# Designing a minibinder for a MATH domain-containing protein

The target is a MATH domain-containing protein from Pooideae.

Target sequence: MPSPRWASVPSGFHLLEIVGYSRAKDMPTGAALESRPFMVGGYRWCIQIYPNGRFPEDADCIAVSFALIQDVEHPVKVHAGFSFIDEVEKQDPRHVRTIQITHVPGNCCMGFPRHITREAFEKSEHLKNDCFTIRCDLIIVQEGLQGVNARANAD

Starting binder: EYENIPFYFSVENDNFKLPFSMSFQIPKVSEEAKQEIKKAAEDIKKEFKEFLKKYGKKLSKKEIYKVLRESLKPLFKLINSLAGGDAPFFDFKD

Predicted structure:
Amino acid sequence: MPSPRWASVPSGFHLLEIVGYSRAKDMPTGAALESRPFMVGGYRWCIQIYPNGRFPEDADCIAVSFALIQDVEHPVKVHAGFSFIDEVEKQDPRHVRTIQITHVPGNCCMGFPRHITREAFEKSEHLKNDCFTIRCDLIIVQEGLQGVNARANAD
Amino acid sequence: EYENIPFYFSVENDNFKLPFSMSFQIPKVSEEAKQEIKKAAEDIKKEFKEFLKKYGKKLSKKEIYKVLRESLKPLFKLINSLAGGDAPFFDFKD
């Protein structure tokens, strides 16, 4: 298959399928299921799902995050989105979360502590046969890293 | 619909140099709530810069980022209370 032109903005996505939600919901708050590493824009990433929330105050929710799992000299500017794979056209817009234009330092993560309540999730079409899939989309924005030396943004 | 509140500082000690930046994406809120979030962010930045002056030369990158994580938790709680649960969190990967 022919490649897109090199000048296009690097982008990619990853799917994390969870088999056994009934067991996952017994995990302690703050515990995550983590994807394998994947590459987007020449950087290494992973995603996390917190079935019982990341923080105690959000224990009624499923949380999601992505992480840049490498050292970098400068933070990586990204657009990111989380959604469920199954019924995109029918997906409640409140179950699609996006982070617009952010700078991710190396070995850091970002996400949504209240992506969806477990109550809403369990009533949704996202959960089928005790399984569900989270999709994370990443678009790497190069402009924030070029044209600025390492110390110009320190202040 | 959304605003980005930038948050910039640098981390430097004998072992590494790392400019750090991020933006807090918040949904539309009242001007009063927006100013409250901006003030809290600036206060945390000021406090963190003072921390770095006192201890930055003696701590590892991981230790410094752990302090940053704890310093940012109140800000994200404030954003979440004022903007609802849609605001993103930021943390460090171990």

Every structure and binding effect described here is a computer prediction, not a measurement.

## The binder's second and third strands

Y8G/F89D/K93P is worth a look because it is predicted to impair binding. In the starting binder, Phe89 lies against a target patch that includes Phe55, Phe112 and Pro113, Lys93 forms a salt bridge with target Glu34, and Tyr8 makes no lasting contact. The new design cannot be placed reliably on the target. Putting a charge in the phenylalanine's place is a plausible cause, but the three changes cannot be separated. The starting design remains the parent.

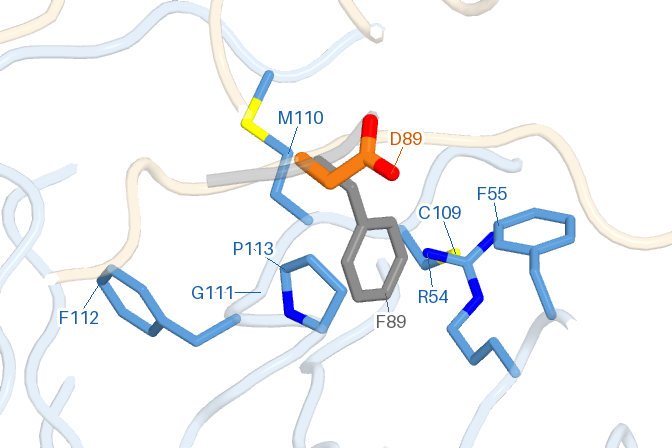
F89D beside target Arg54, Phe55 and Cys109 to Pro113, with the old side chain gray, the new one orange and target residues blue. Here and below, any dashes link polar atoms that lie close in one sampled model; the text follows the consensus of the predictions, so the two can differ.

Introducing S23T/Q25E/F92I greatly increases predicted affinity. Binder Ser23 only grazes the target, whereas Thr23 rests on target Gln100 and forms a backbone hydrogen bond with target Ile101. Binder Glu25 and Ile92 make lighter contacts than their predecessors, while binder Asn4, Pro19 and Phe20 gain contacts with target Gln100, His103 and Met110, respectively. Threonine favors strands and may steady this pairing, although no single change can take the credit. This design becomes the parent.

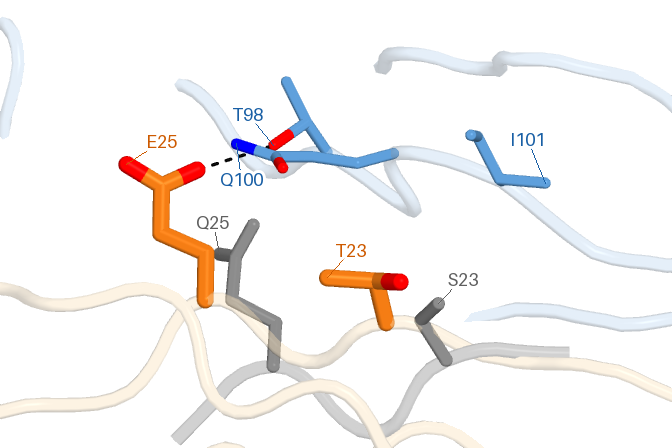
S23T and Q25E near target Thr98, Gln100 and Ile101, with the old binder superimposed on the new pose.

Predicted binding under N4E/T23S/F90W is severely impaired. Binder Glu4 lacks the asparagine's hydrogen bond to target Gln100. Binder Ser23 still hydrogen-bonds to target Ile101, but no longer backbone to backbone, and binder Trp90 keeps target Cys108 and Met110 while losing Pro105. Any of these losses could contribute.

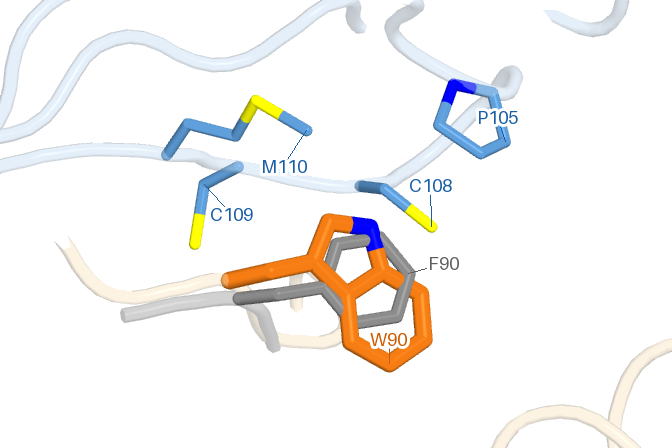
F90W beside target Pro105, Cys108, Cys109 and Met110.

Modelling D91Q suggests much poorer binding. Binder Asp91 forms a salt bridge with target Arg54 and a backbone hydrogen bond with target Cys109. Glutamine keeps the backbone bond but offers the arginine only a hydrogen bond, and the binder shifts position. The negative charge probably helps to anchor the third strand.

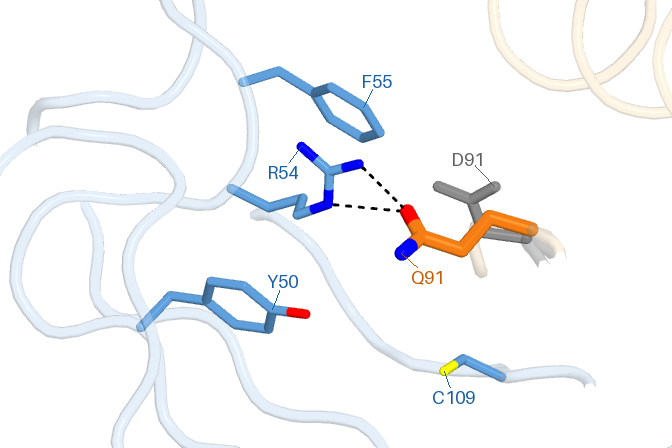
D91Q beside target Tyr50, Arg54, Phe55 and Cys109.

As a variant of the parent, F90W alone is predicted to be a much weaker binder. Tryptophan touches target Pro105, Cys108 and Met110, just as phenylalanine does, yet the contacts gained earlier by binder Asn4, Pro19 and Phe20 disappear. The larger ring may fit locally at the expense of the other strands.

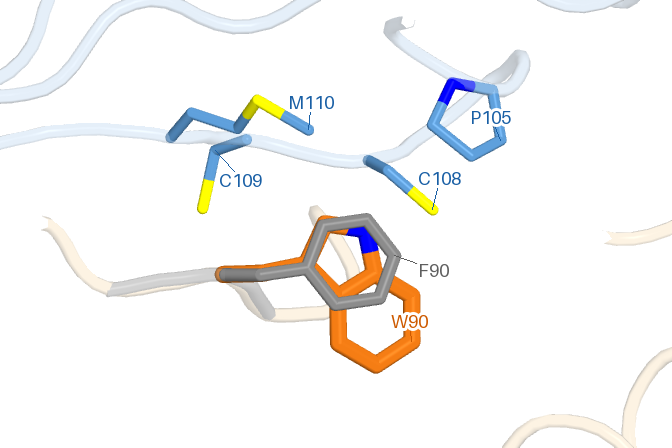
F90W as a single change, with target Pro105 and Cys108 to Met110.

## The second helix and the neighboring strands

Within the binder, the K73H change increases predicted affinity. Lys73, on the binder's second helix, has no persistent target contact, whereas histidine lies against target Phe55. Binder Lys77 also gains a salt bridge with target Glu57, and binder Glu25 settles against target Gln100. A flat, mostly neutral ring plausibly suits the aromatic neighbor better than a flexible, charged chain. The change is carried forward.

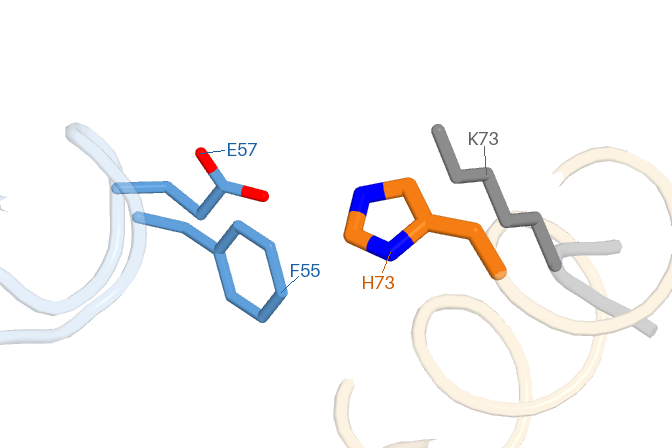
K73H beside target Phe55 and Glu57.

Q35K/K61S/D91G merits a look because it is expected to impair binding severely. In the parent, Gln35 has no regular partner, Lys61 hydrogen-bonds to the backbone of target Glu73, and Asp91 pairs with target Arg54. No dependable complex emerges for the new design. Glycine removes a charge and tends to loosen strands, which could explain the result, although the other changes may contribute.

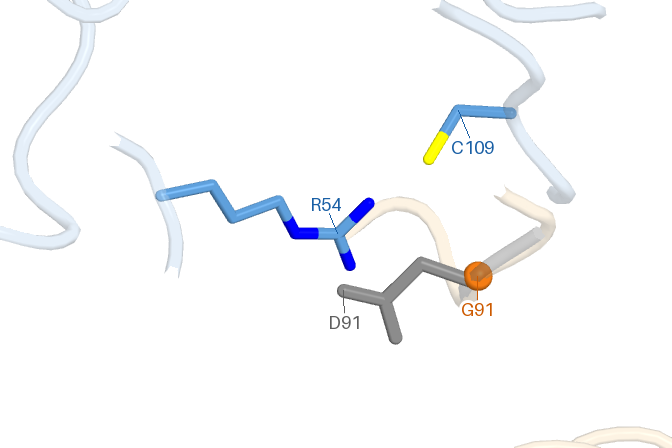
D91G beside target Arg54 and Cys109.

Introducing K77G/F89L/D91R sharply decreases predicted affinity, and the binder's placement becomes uncertain. The design removes the lysine that pairs with target Glu57 and Asp58, takes the aromatic ring from binder position 89, and replaces the acidic partner of target Arg54 with another arginine. Each is a plausible liability, but their shares are unknown.

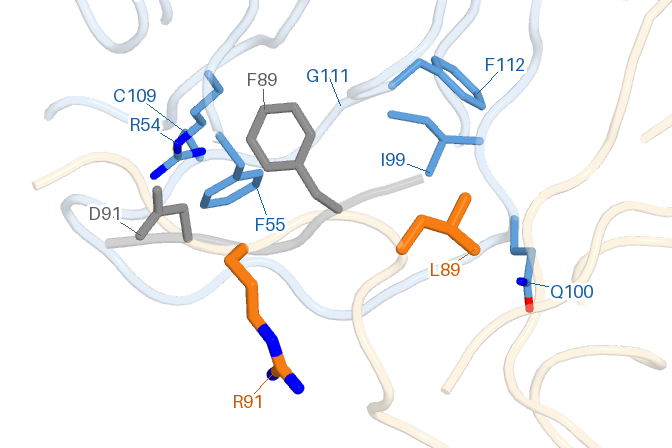
F89L and D91R among target residues including Arg54, Phe55, Cys109 and Phe112.

Under K17V/F24M/I92T, modelled binding is much weaker. Binder position 17 has no stable contact before or after, and position 92 only brushes target Asn107 to Cys109 in either form. The clearer difference is that binder positions 23 and 24 both lose backbone hydrogen bonds to target Gln100, which suggests a less securely held second strand.

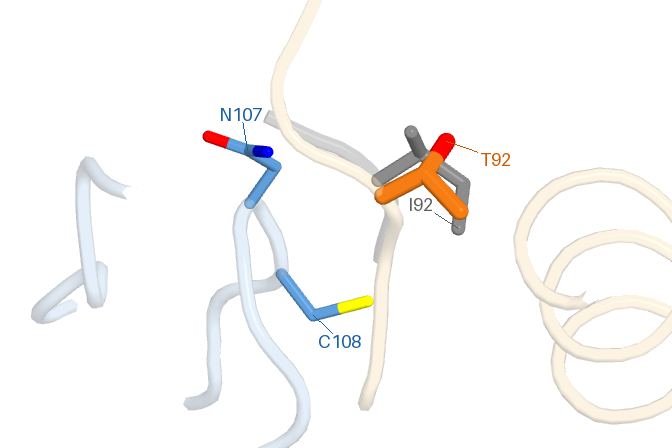
I92T beside target Asn107 and Cys108.

Modelling P19D/R69A/K93P points to far poorer binding. Binder Asp19 loses most of the proline's packing against target Pro75 and His103, while binder Ala69 removes a positive charge near target Arg54. Binder Pro93 gives up the lysine's salt bridge with target Glu34 and its packing against target Ala67 and Ile69. The backbone bond to target Asn107 also goes, consistent with proline's lack of an amide hydrogen. This design alone cannot apportion the effect.

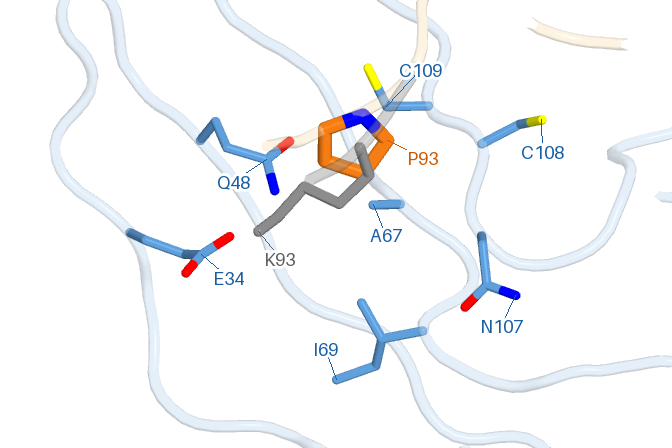
K93P with target residues including Glu34, Ala67, Ile69 and Asn107.

Compared with the parent, E25L/Y65H/F89I is expected to bind far more weakly. The parent's Glu25 rests on target Gln100, its Tyr65 on target Pro105 and Cys108, and its Phe89 on the patch around target Phe112. The new design has no trustworthy bound arrangement. Branched isoleucine may be a poor substitute for a flat ring, but that change is not isolated here.

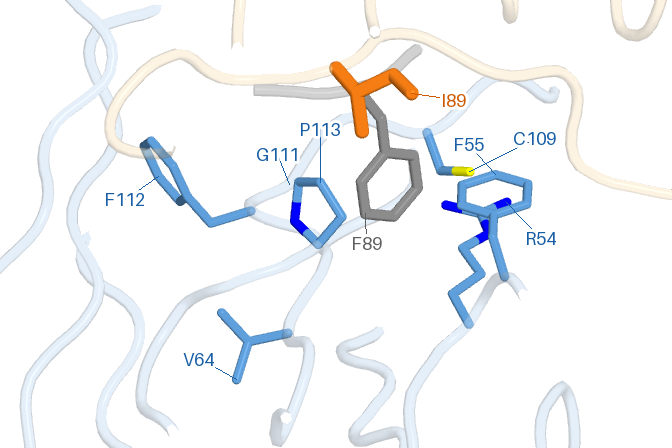
F89I with target residues including Arg54, Phe55, Phe112 and Pro113.

## Around target Arg54

Within the binder, R69A alone increases computed affinity. Binder Arg69 sits close to target Arg54, bringing two positive charges together. Alanine makes no lasting contact of its own, so the gain probably comes from relieving repulsion. The other changes in P19D/R69A/K93P apparently mask this benefit. The R69A design becomes the parent.

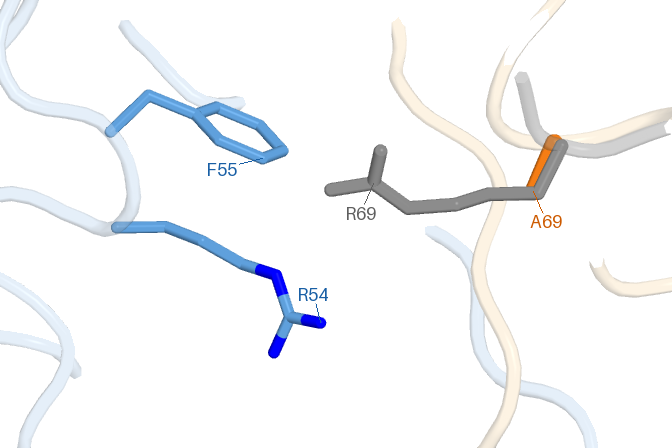
R69A beside target Arg54 and Phe55.

F89L deserves a look because it is predicted to impair binding greatly. Binder Phe89 touches target Arg54, Phe55, Ser65, Gly111, Phe112 and Pro113. Leucine keeps the backbone bond to target Gly111 but packs only against that glycine and Pro113. New contacts from binder Tyr8 and Glu25 do not compensate. Hydrophobicity alone seems insufficient without the ring's reach.

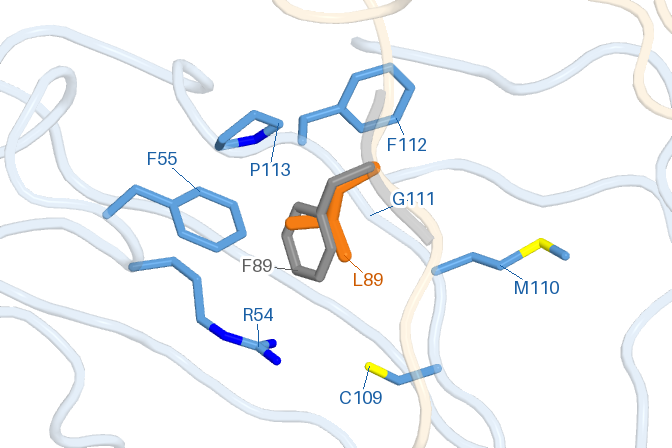
F89L beside target Arg54, Phe55 and Cys109 to Pro113.

Introducing I92R greatly lowers predicted affinity. Both side chains only skim target Asn107 to Cys109, so the local contacts do not explain the result. Elsewhere, binder Leu18, Phe20 and Tyr65 lose packing against target Pro75, Pro105 and Cys108, respectively, which suggests an indirect effect on the fit.

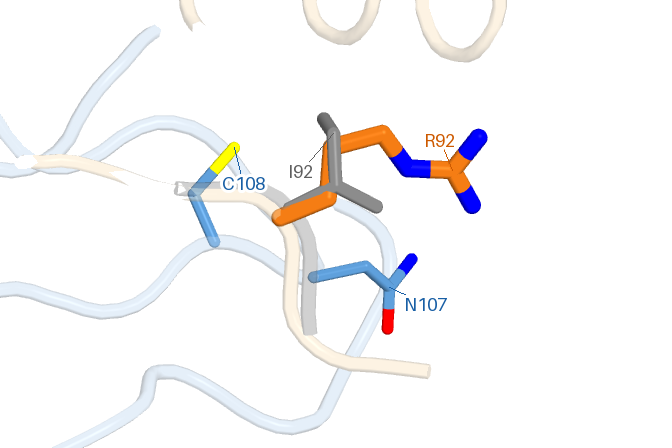
I92R beside target Asn107 and Cys108.

Computed binding under D91Y is strongly impaired. Binder Tyr91 keeps the backbone bond to target Cys109, lies against target Arg54 and adds a hydrogen bond to target Tyr50. However, the salt bridge is gone, and binder Tyr65, His73 and Phe90 lose some contact. As with glutamine, a neutral hydrogen bond appears unable to replace the charge pair.

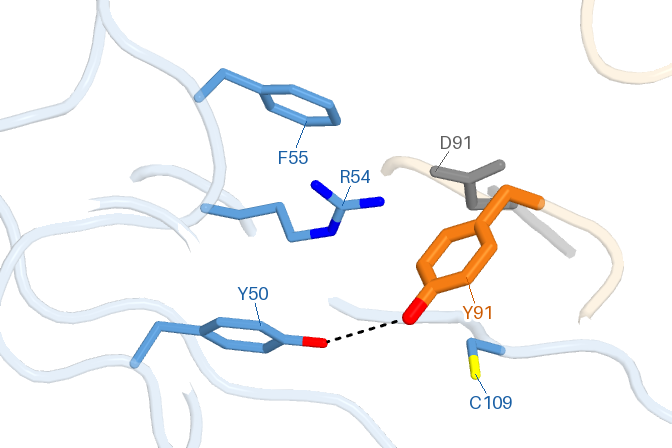
D91Y beside target Tyr50, Arg54, Phe55 and Cys109.

## The whole interface

The best design carries S23T/Q25E/R69A/K73H/F92I. It is predicted to bind far better than the starting binder, and its interface is modelled with confidence.

Final sequence: EYENIPFYFSVENDNFKLPFSMTFEIPKVSEEAKQEIKKAAEDIKKEFKEFLKKYGKKLSKKEIYKVLAESLHPLFKLINSLAGGDAPFFDIKD

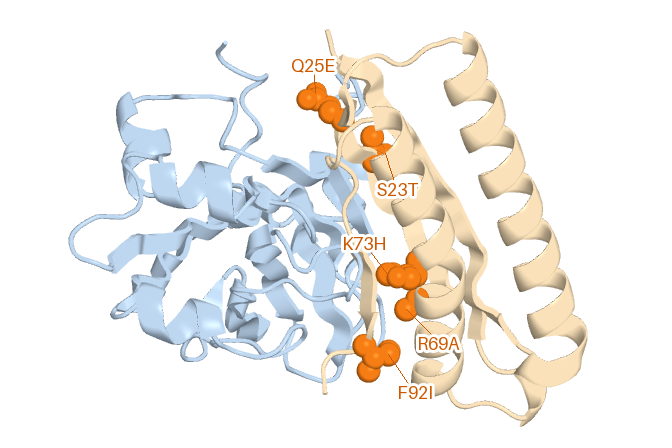
The final complex, with the target pale blue, the binder pale orange and side chains that differ from the start as orange spheres.

The predictions favor a binder whose third strand and following loop pair with the backbone of target Gly111, Cys109 and Asn107. Binder positions 89 and 90 both favor phenylalanine, since leucine appears too small at the first and tryptophan too large at the second. Position 91 favors aspartate facing target Arg54. Binder Lys93, opposite target Glu34, also seems worth keeping, although it is replaced only in combined designs.

Around this core, the predictions favor a second strand held against target Gln100 to His103, probably helped by binder Thr23. On the binder's second helix, they favor histidine at 73 against target Phe55 and small, neutral alanine at 69. They disfavor positive charge near target Arg54, arginine at binder position 92 and, less certainly, glycine or proline where the binder's backbone pairs with the target's.